The target was the sugar 3,4-ketoisomerase QdtA cupin domain-containing protein from Bacteroidota: MNTMVRITPLDPVGNDERGYTCEYFHERMGRHLVIFRKAGTISGNHYHKGLSLTKSPEILILLSGQATLRYGNIQEPKIASIDIIVPSKIEIDAYVWHEIVTITDCTFIELGSLSEHAADTFRV

The starting binder was a nanobody, numbered sequentially along its chain: QVQLQESGGGLVQPGGSLRLSCAASGSTSGLNIMGWYRQAPGKQRELVAAISSGGITNYADSVKGRFTISRDNAKNTVYLQMNSLKPEDTAVYYCTAVSFRRAAEYWGQGTQVTVSS

Computed backbone of the complex, before any changes:
Amino acid sequence: MNTMVRITPLDPVGNDERGYTCEYFHERMGRHLVIFRKAGTISGNHYHKGLSLTKSPEILILLSGQATLRYGNIQEPKIASIDIIVPSKIEIDAYVWHEIVTITDCTFIELGSLSEHAADTFRV
Amino acid sequence: QVQLQESGGGLVQPGGSLRLSCAASGSTSGLNIMGWYRQAPGKQRELVAAISSGGITNYADSVKGRFTISRDNAKNTVYLQMNSLKPEDTAVYYCTAVSFRRAAEYWGQGTQVTVSS
Repeated sequence: MNTMVRITPLDPVGNDERGYTCEYFHERMGRHLVIFRKAGTISGNHYHKGLSLTKSPEILILLSGQATLRYGNIQEPKIASIDIIVPSKIEIDAYVWHEIVTITDCTFIELGSLSEHAADTFRV
Repeated sequence: QVQLQESGGGLVQPGGSLRLSCAASGSTSGLNIMGWYRQAPGKQRELVAAISSGGITNYADSVKGRFTISRDNAKNTVYLQMNSLKPEDTAVYYCTAVSFRRAAEYWGQGTQVTVSS
């Protein structure tokens, strides 16, 4: 069990020669972000304090591509890394430093608004 | 890159004290957290103590009240004062540091602490 981050693969509810269909469940209403990132880029290098409910935890869905999540509690001298299986839900707790390194072009959804993100983003 | 150099290890009798030092050199700006891990033979490495650049500390339960971590940010040096040493404190002690900006953790080569009659 990982108490800082959780990566949950989305199981296909449909799969045939055209591809697959997956579901995710959430109760977060309002604005969400659709995010594209080019291969070889780094996003994040920050943490959140949980001032917004959408950052306690932060939730991202990796829809396509290959990416690595680097993370660590801001009070511990340790950084961990995990390759994200696509498609997956990614949960990141408050006070966890994190960044995402894309290996290929990637598309994400973030379950939260840009204003909530901007209001609750801090560098260590 | 960052190089970590430990000093201060050695042989001490039970109940004795040692002070470990670890100096960071190289690209040392932005070392957010420095600290100490230890590893006894046949065991996994375990966190002993950590200190942030702002002075917030974290200790393993087994050393609370006996060990004190401190840090000189200007010298990029971390210290571990180890009092009331016990045979179970015998281990190689590794200095560690993290820069979140660089997404990097750094490790020293380790210094032996032996607590024995």

All structures and outcomes described here came from computed predictions, not from measurements.

The first mutant carried I33V in CDR1, where Ile33 lay against the target's loop residues Ile74, Gln75, Glu76 and Pro77. The prediction gave reason to expect stronger binding. Val33 kept three of those partners and released Gln75, which suggested that a shorter branched side chain fitted the loop more comfortably. This mutant became the template, the design on which further mutations were made.

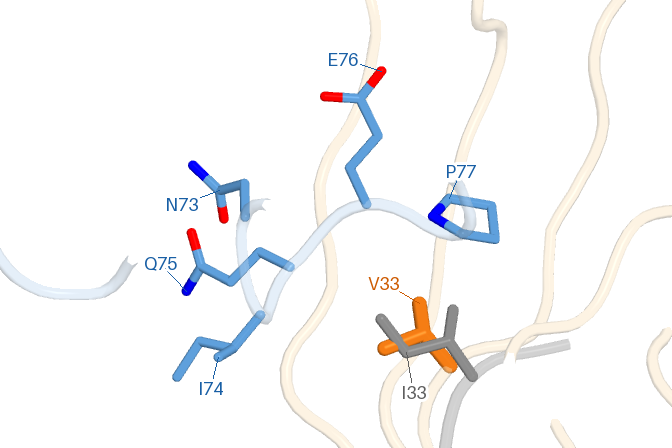
I33V beside target residues Asn73 to Pro77, with the old side chain in gray, the new one in orange and the target in blue. In every panel, a dashed line is a polar contact in that particular model; the description keeps to bonds found in a majority of the models.

The next mutant combined N32I in CDR1 with A97S in CDR3. Asn32 had rested on the target's Val124 and hydrogen-bonded to its backbone, while Ala97 only grazed target Pro77. Predicted binding was greatly reduced, and the template was kept. No reliable complex emerged. An isoleucine side chain cannot form hydrogen bonds, which may have mattered, but the two mutations were not tested separately.

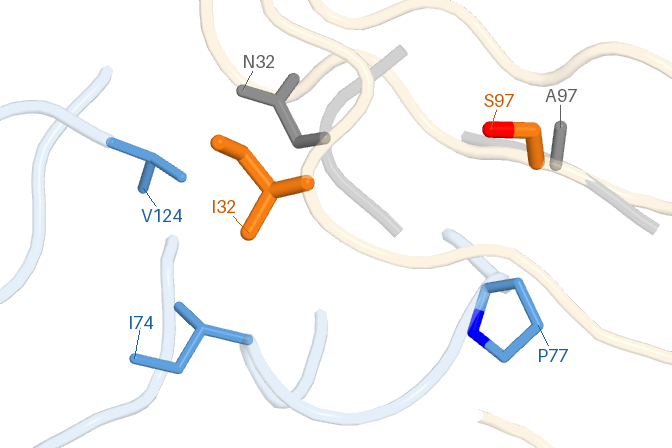
N32I and A97S with target residues Ile74, Pro77 and Val124.

M34K in CDR1 was paired with A104E in CDR3. Met34 had made only glancing contact with target Pro77, as had Ala104 with target Ile79. Together the mutations probably improved binding, according to the model, and both entered the template. The new side chains remained peripheral. Elsewhere, binder Val33 and Ala103 gained packing on target Gln75 and Trp97, respectively, and the backbone of binder Arg101 hydrogen-bonded to target Asn45, while binder Glu105 lost its packing on target Lys78. The benefit therefore seemed indirect and could be credited to neither mutation alone.

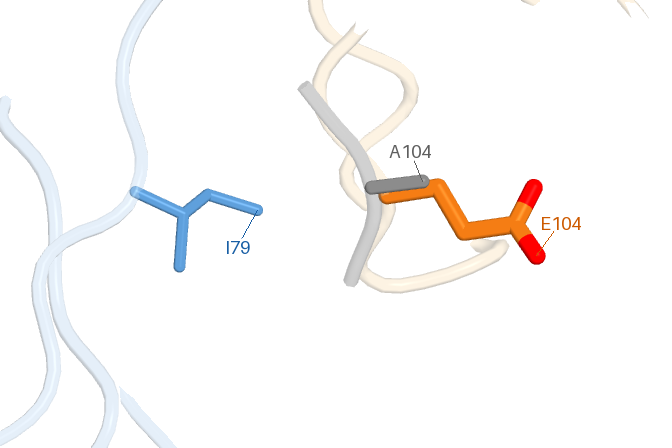
A104E beside target Ile79.

F100M altered a CDR3 residue that nestled among the target's Ile74, Ile79, Trp97 and Val124. It was predicted to hurt binding severely and was discarded. The mutant could not be placed on the target with confidence. Methionine is hydrophobic, but its flexible chain presumably filled this patch less well than a broad, rigid aromatic ring.

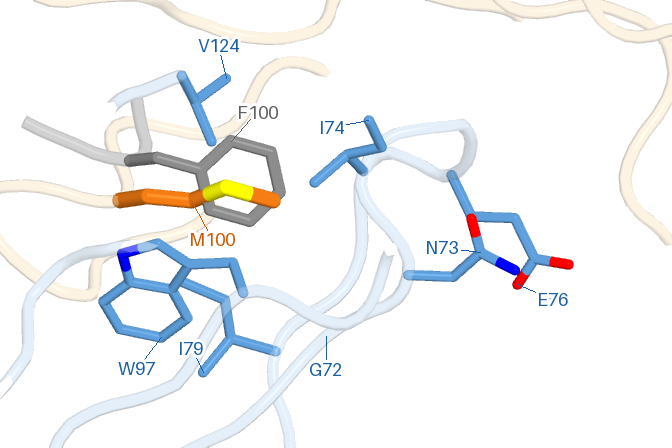
F100M among target residues including Ile74, Ile79, Trp97 and Val124.

S99T and A103G were made together in CDR3. Ser99 had brushed target Ile79, whereas Ala103 lay on target Trp97 and hydrogen-bonded through its backbone to target Arg70. As a variant of the template, this was a far weaker predicted binder, and it was dropped. No dependable binding geometry was found. Glycine may have cost packing and loosened the loop, although this pair could not exclude an effect of threonine.

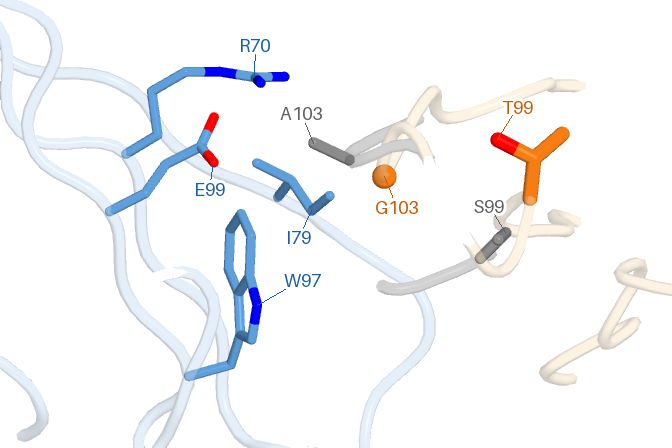
S99T and A103G superimposed on the template's pose, with target Arg70, Ile79, Trp97 and Glu99.

A103S added a hydroxyl to the same alanine, next to target Arg70 and Trp97. On this prediction, binding would be weaker, so alanine stayed. Ser103 lost both the packing and the backbone hydrogen bond, and binder Ala50 and Val98 lost packing on target Pro77 and Lys78, respectively. New hydrogen bonds from binder Ser53 and Asn58 to the target's backbone did not appear to compensate. A nonpolar methyl group probably suited the tryptophan better.

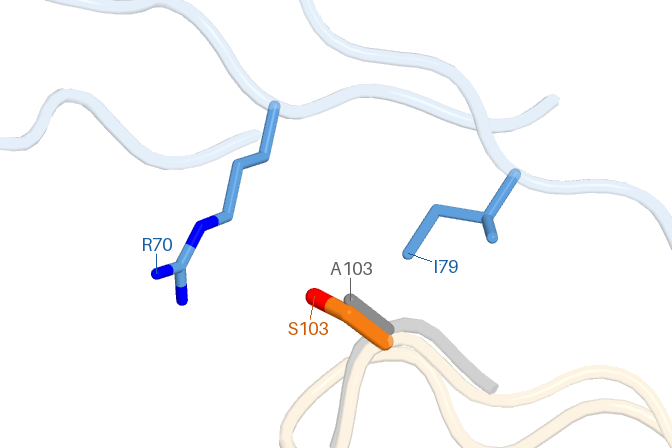
A103S near target Arg70 and Ile79, with the template superimposed on the mutant's pose.

V98H replaced a CDR3 valine that sat against the target's Pro77, Lys78 and Ile79. There was reason to expect much weaker binding, and the mutation was not retained. The calculation yielded no convincing complex. Histidine is larger and more polar than valine, and it probably fitted poorly against this stretch of loop.

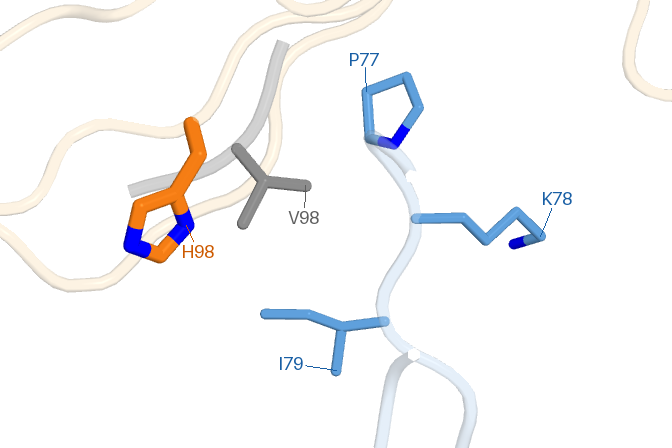
V98H superimposed on the template's pose, with target Pro77, Lys78 and Ile79.

A50S changed a CDR2 residue in contact with target Pro77. Predicted binding was essentially unchanged, and the template stood. Ser50 kept that contact and added a hydrogen bond to the backbone of target Gln75, while the binder's framework residue Leu47 gained packing on the proline. The new bond may only have repaid the cost of removing water from the hydroxyl.

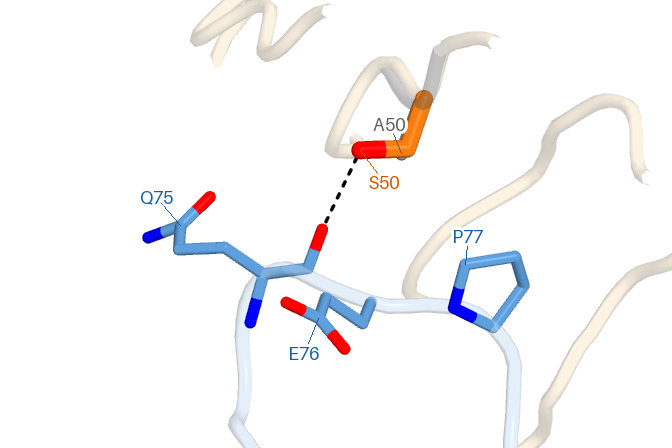
A50S beside target Gln75, Glu76 and Pro77.

V98M returned to the valine that contacted target Pro77, Lys78 and Ile79. In the model it impaired binding greatly, and it was set aside. Again, no trustworthy pose was obtained. Since methionine is nonpolar and fared badly as histidine had, the position seemed to need valine's compact shape, and hydrophobicity alone was apparently insufficient.

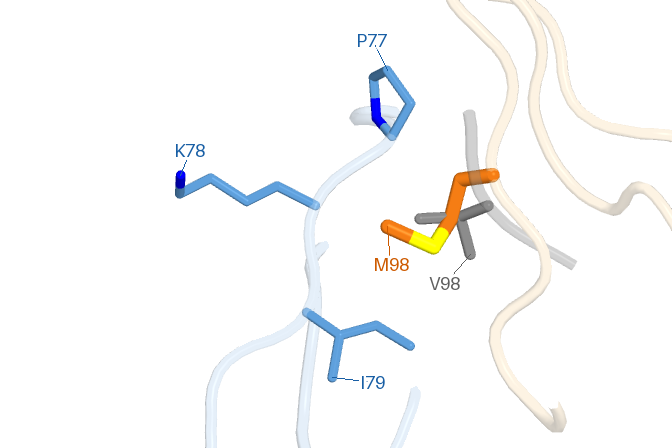
V98M beside target Pro77, Lys78 and Ile79.

R101F concerned the CDR3 arginine whose backbone hydrogen-bonded to target Asn45. It was predicted to hurt binding, so arginine was retained. Phe101 lacked the bond and scarcely reached the asparagine. A side chain can influence where its own backbone lies, and exchanging a charged residue for an aromatic one may have shifted this part of the loop.

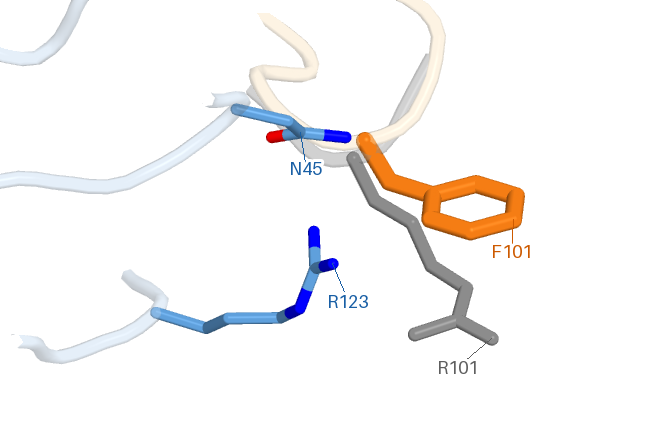
R101F with target Asn45 and Arg123.

T96H was made at the base of CDR3, where Thr96 pressed against target Pro77. Relative to the template, the mutant was computed to be a much weaker binder, and it went no further. Its position on the target was uncertain. The imidazole ring was plausibly too bulky for the space beside the proline.

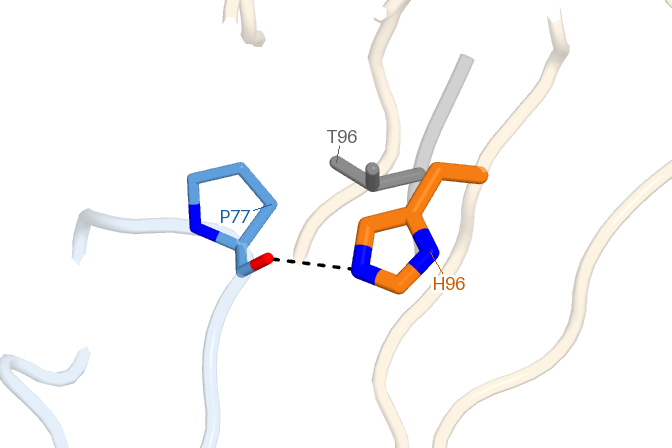
T96H beside target Pro77.

N32D and F100E introduced acidic side chains into CDR1 and CDR3. Both original residues had touched target Val124, and Phe100 also met target Ile74, Ile79 and Trp97. On this prediction, binding would be far weaker, and neither mutation was kept. There was no reliable complex to inspect. Burying a carboxylate in the hydrophobic patch was a likely penalty, though the share due to each mutation was unknown.

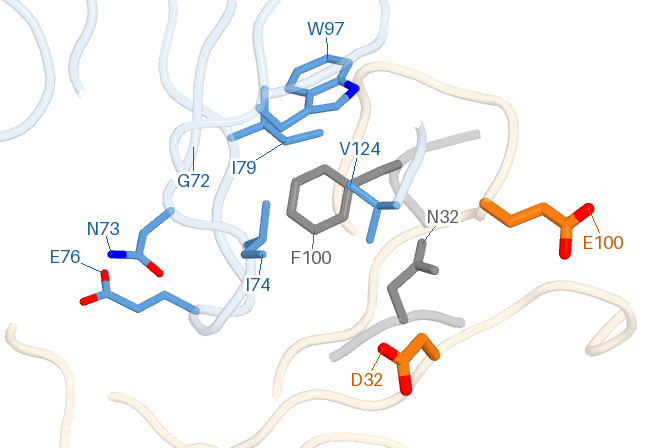
N32D and F100E superimposed on the template's pose, with target residues including Ile74, Ile79, Trp97 and Val124.

A50E revisited the CDR2 alanine resting on target Pro77. The model gave reason to expect a large loss of binding, and the template was left as it was. No credible pose resulted. Because serine had been tolerated, the likely difficulty was glutamate's length or its charge, with target Glu76 nearby.

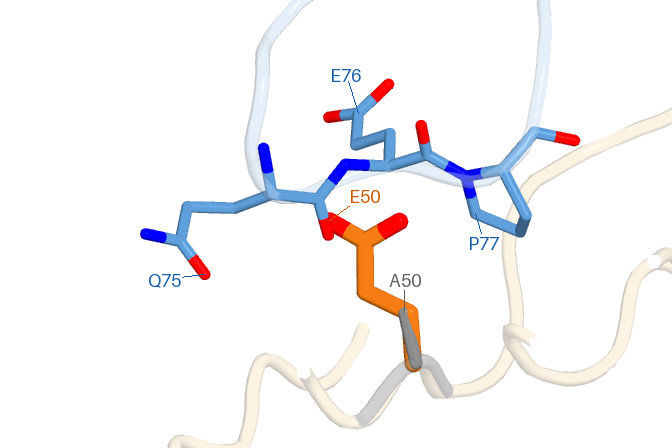
A50E superimposed on the template's pose, with target Gln75, Glu76 and Pro77.

S52T added a methyl group to a CDR2 serine that only skimmed target Gln75. Predicted binding improved, and the mutant became the template. Thr52 now packed against that glutamine, while binder Ile56 ceased to do so, and binder Asn32 gained a hydrogen bond to the backbone of target Val124. The methyl probably filled a small gap without sacrificing the hydroxyl.

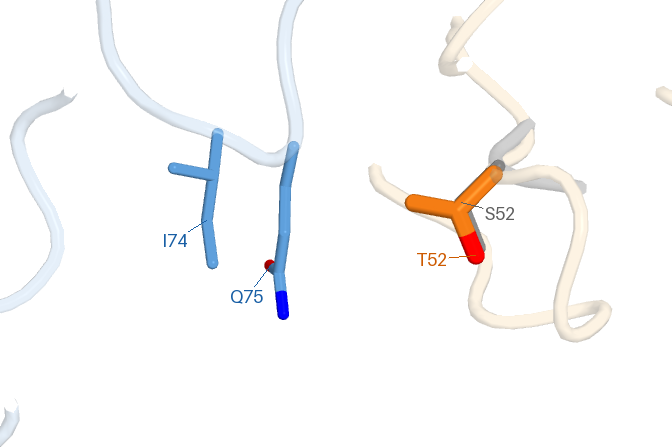
S52T beside target Ile74 and Gln75.

A103G was then made alone, at the alanine that lay on target Trp97 and bonded through its backbone to target Arg70. It impaired modelled binding severely and was rejected. Gly103 lost both interactions and merely grazed target Ile79. Binder Asn58 gained contacts with target Gln75, but binder Thr52 and Val98 lost packing and Asn32 lost its hydrogen bond. Together with the serine result, this suggested that alanine's methyl helped to seat the whole nanobody.

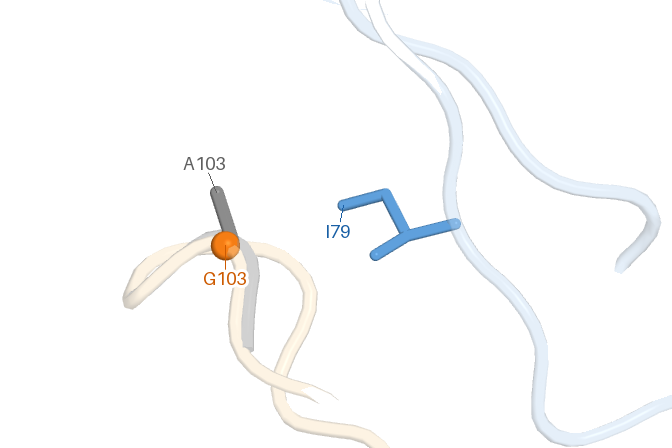
A103G near target Ile79, with the template superimposed on the mutant's pose.

E105A replaced a CDR3 glutamate that formed a salt bridge with target Lys78 and a hydrogen bond to the backbone of target Ile79. It made no appreciable difference to predicted binding, and the template kept glutamate. Ala105 had only a faint contact with the isoleucine. The polar interactions apparently contributed little overall, perhaps because water competed for the same groups.

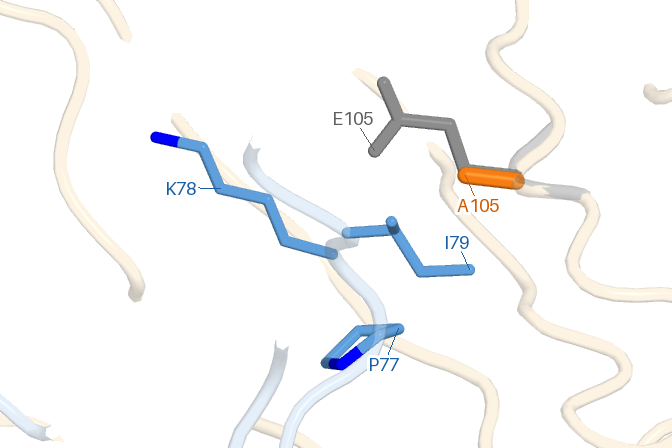
E105A beside target Pro77, Lys78 and Ile79.

S99N changed a CDR3 serine that had no persistent target contact in this template. The mutant was a stronger predicted binder and became the new template. Asn99 likewise made no lasting contact, and binder Asn32 lost its hydrogen bond to target Val124. The contacts did not explain the improvement.

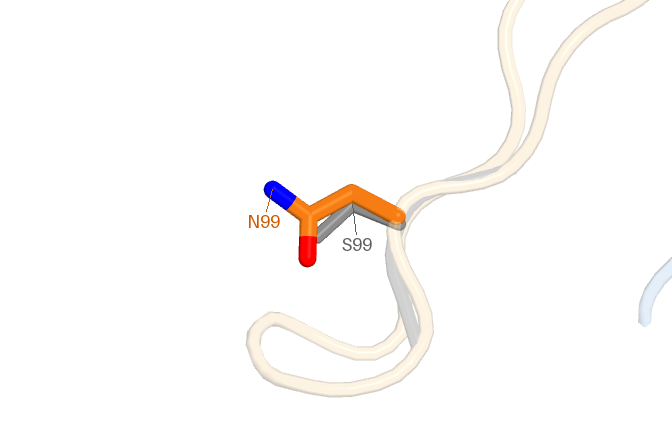
S99N, with no target residue near enough to be drawn.

K34I in CDR1 was combined with F100M in CDR3. Lys34 had lightly touched target Pro77, while Phe100 lay among target Ile74, Ile79, Trp97 and Val124. On this prediction, binding would be far weaker, and the pair was discarded. Ile34 stayed peripheral. Met100 lost target Ile79 but kept the other partners and hydrogen-bonded through its backbone to the tryptophan, while binder Thr96 lost a hydrogen bond to the backbone of target Pro77. Given the earlier result for F100M alone, removal of the ring was the likelier cause.

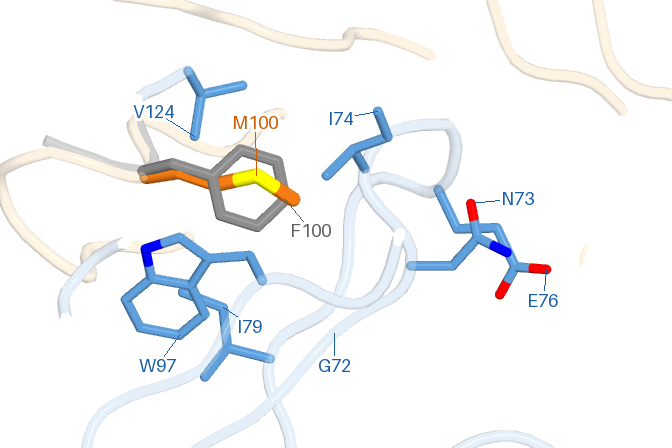
F100M with target residues including Ile74, Ile79, Trp97 and Val124.

The best design overall carried I33V, M34K, S52T, S99N and A104E. Its interface was modelled with confidence, and it was predicted to bind far better than the starting nanobody.

Its sequence was: QVQLQESGGGLVQPGGSLRLSCAASGSTSGLNVKGWYRQAPGKQRELVAAITSGGITNYADSVKGRFTISRDNAKNTVYLQMNSLKPEDTAVYYCTAVNFRRAEEYWGQGTQVTVSS

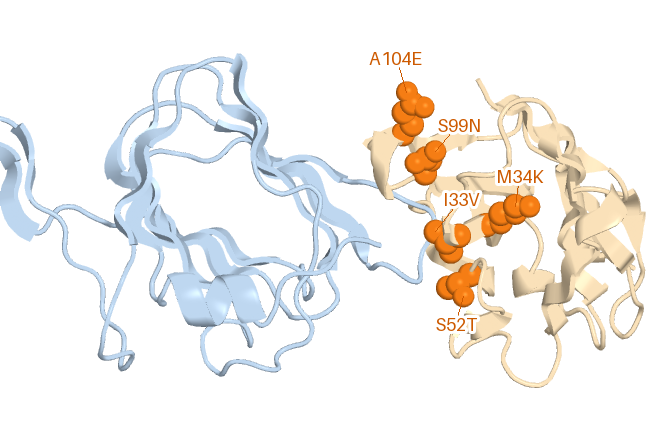
The final complex, with the target in pale blue, the binder in pale orange and the side chains that differ from the start as orange spheres.

The predictions favored a binder that fitted closely around the target's loop from Ile74 to Ile79 and covered the neighboring Trp97 and Val124. CDR3 carried much of this interface, with an aromatic ring at binder position 100, alanine's methyl at 103, and compact, branched side chains at 96 and 98. Arginine was preferred to phenylalanine at 101. In the other binder loops, the predictions favored valine at 33, threonine at 52 and a small residue, alanine or serine, at 50. Binder Asn32 appeared worth keeping, although it was changed only in double mutants. Asn99 and the pair Lys34 and Glu104 also helped the binder while making little or no target contact.

The changes to avoid were longer or bulkier side chains at binder positions 50, 96 and 98, all beside target Pro77, along with loss of the ring at 100 and glycine or serine at 103. On the whole, the predictions rewarded snug packing more consistently than an extra hydrogen bond or salt bridge.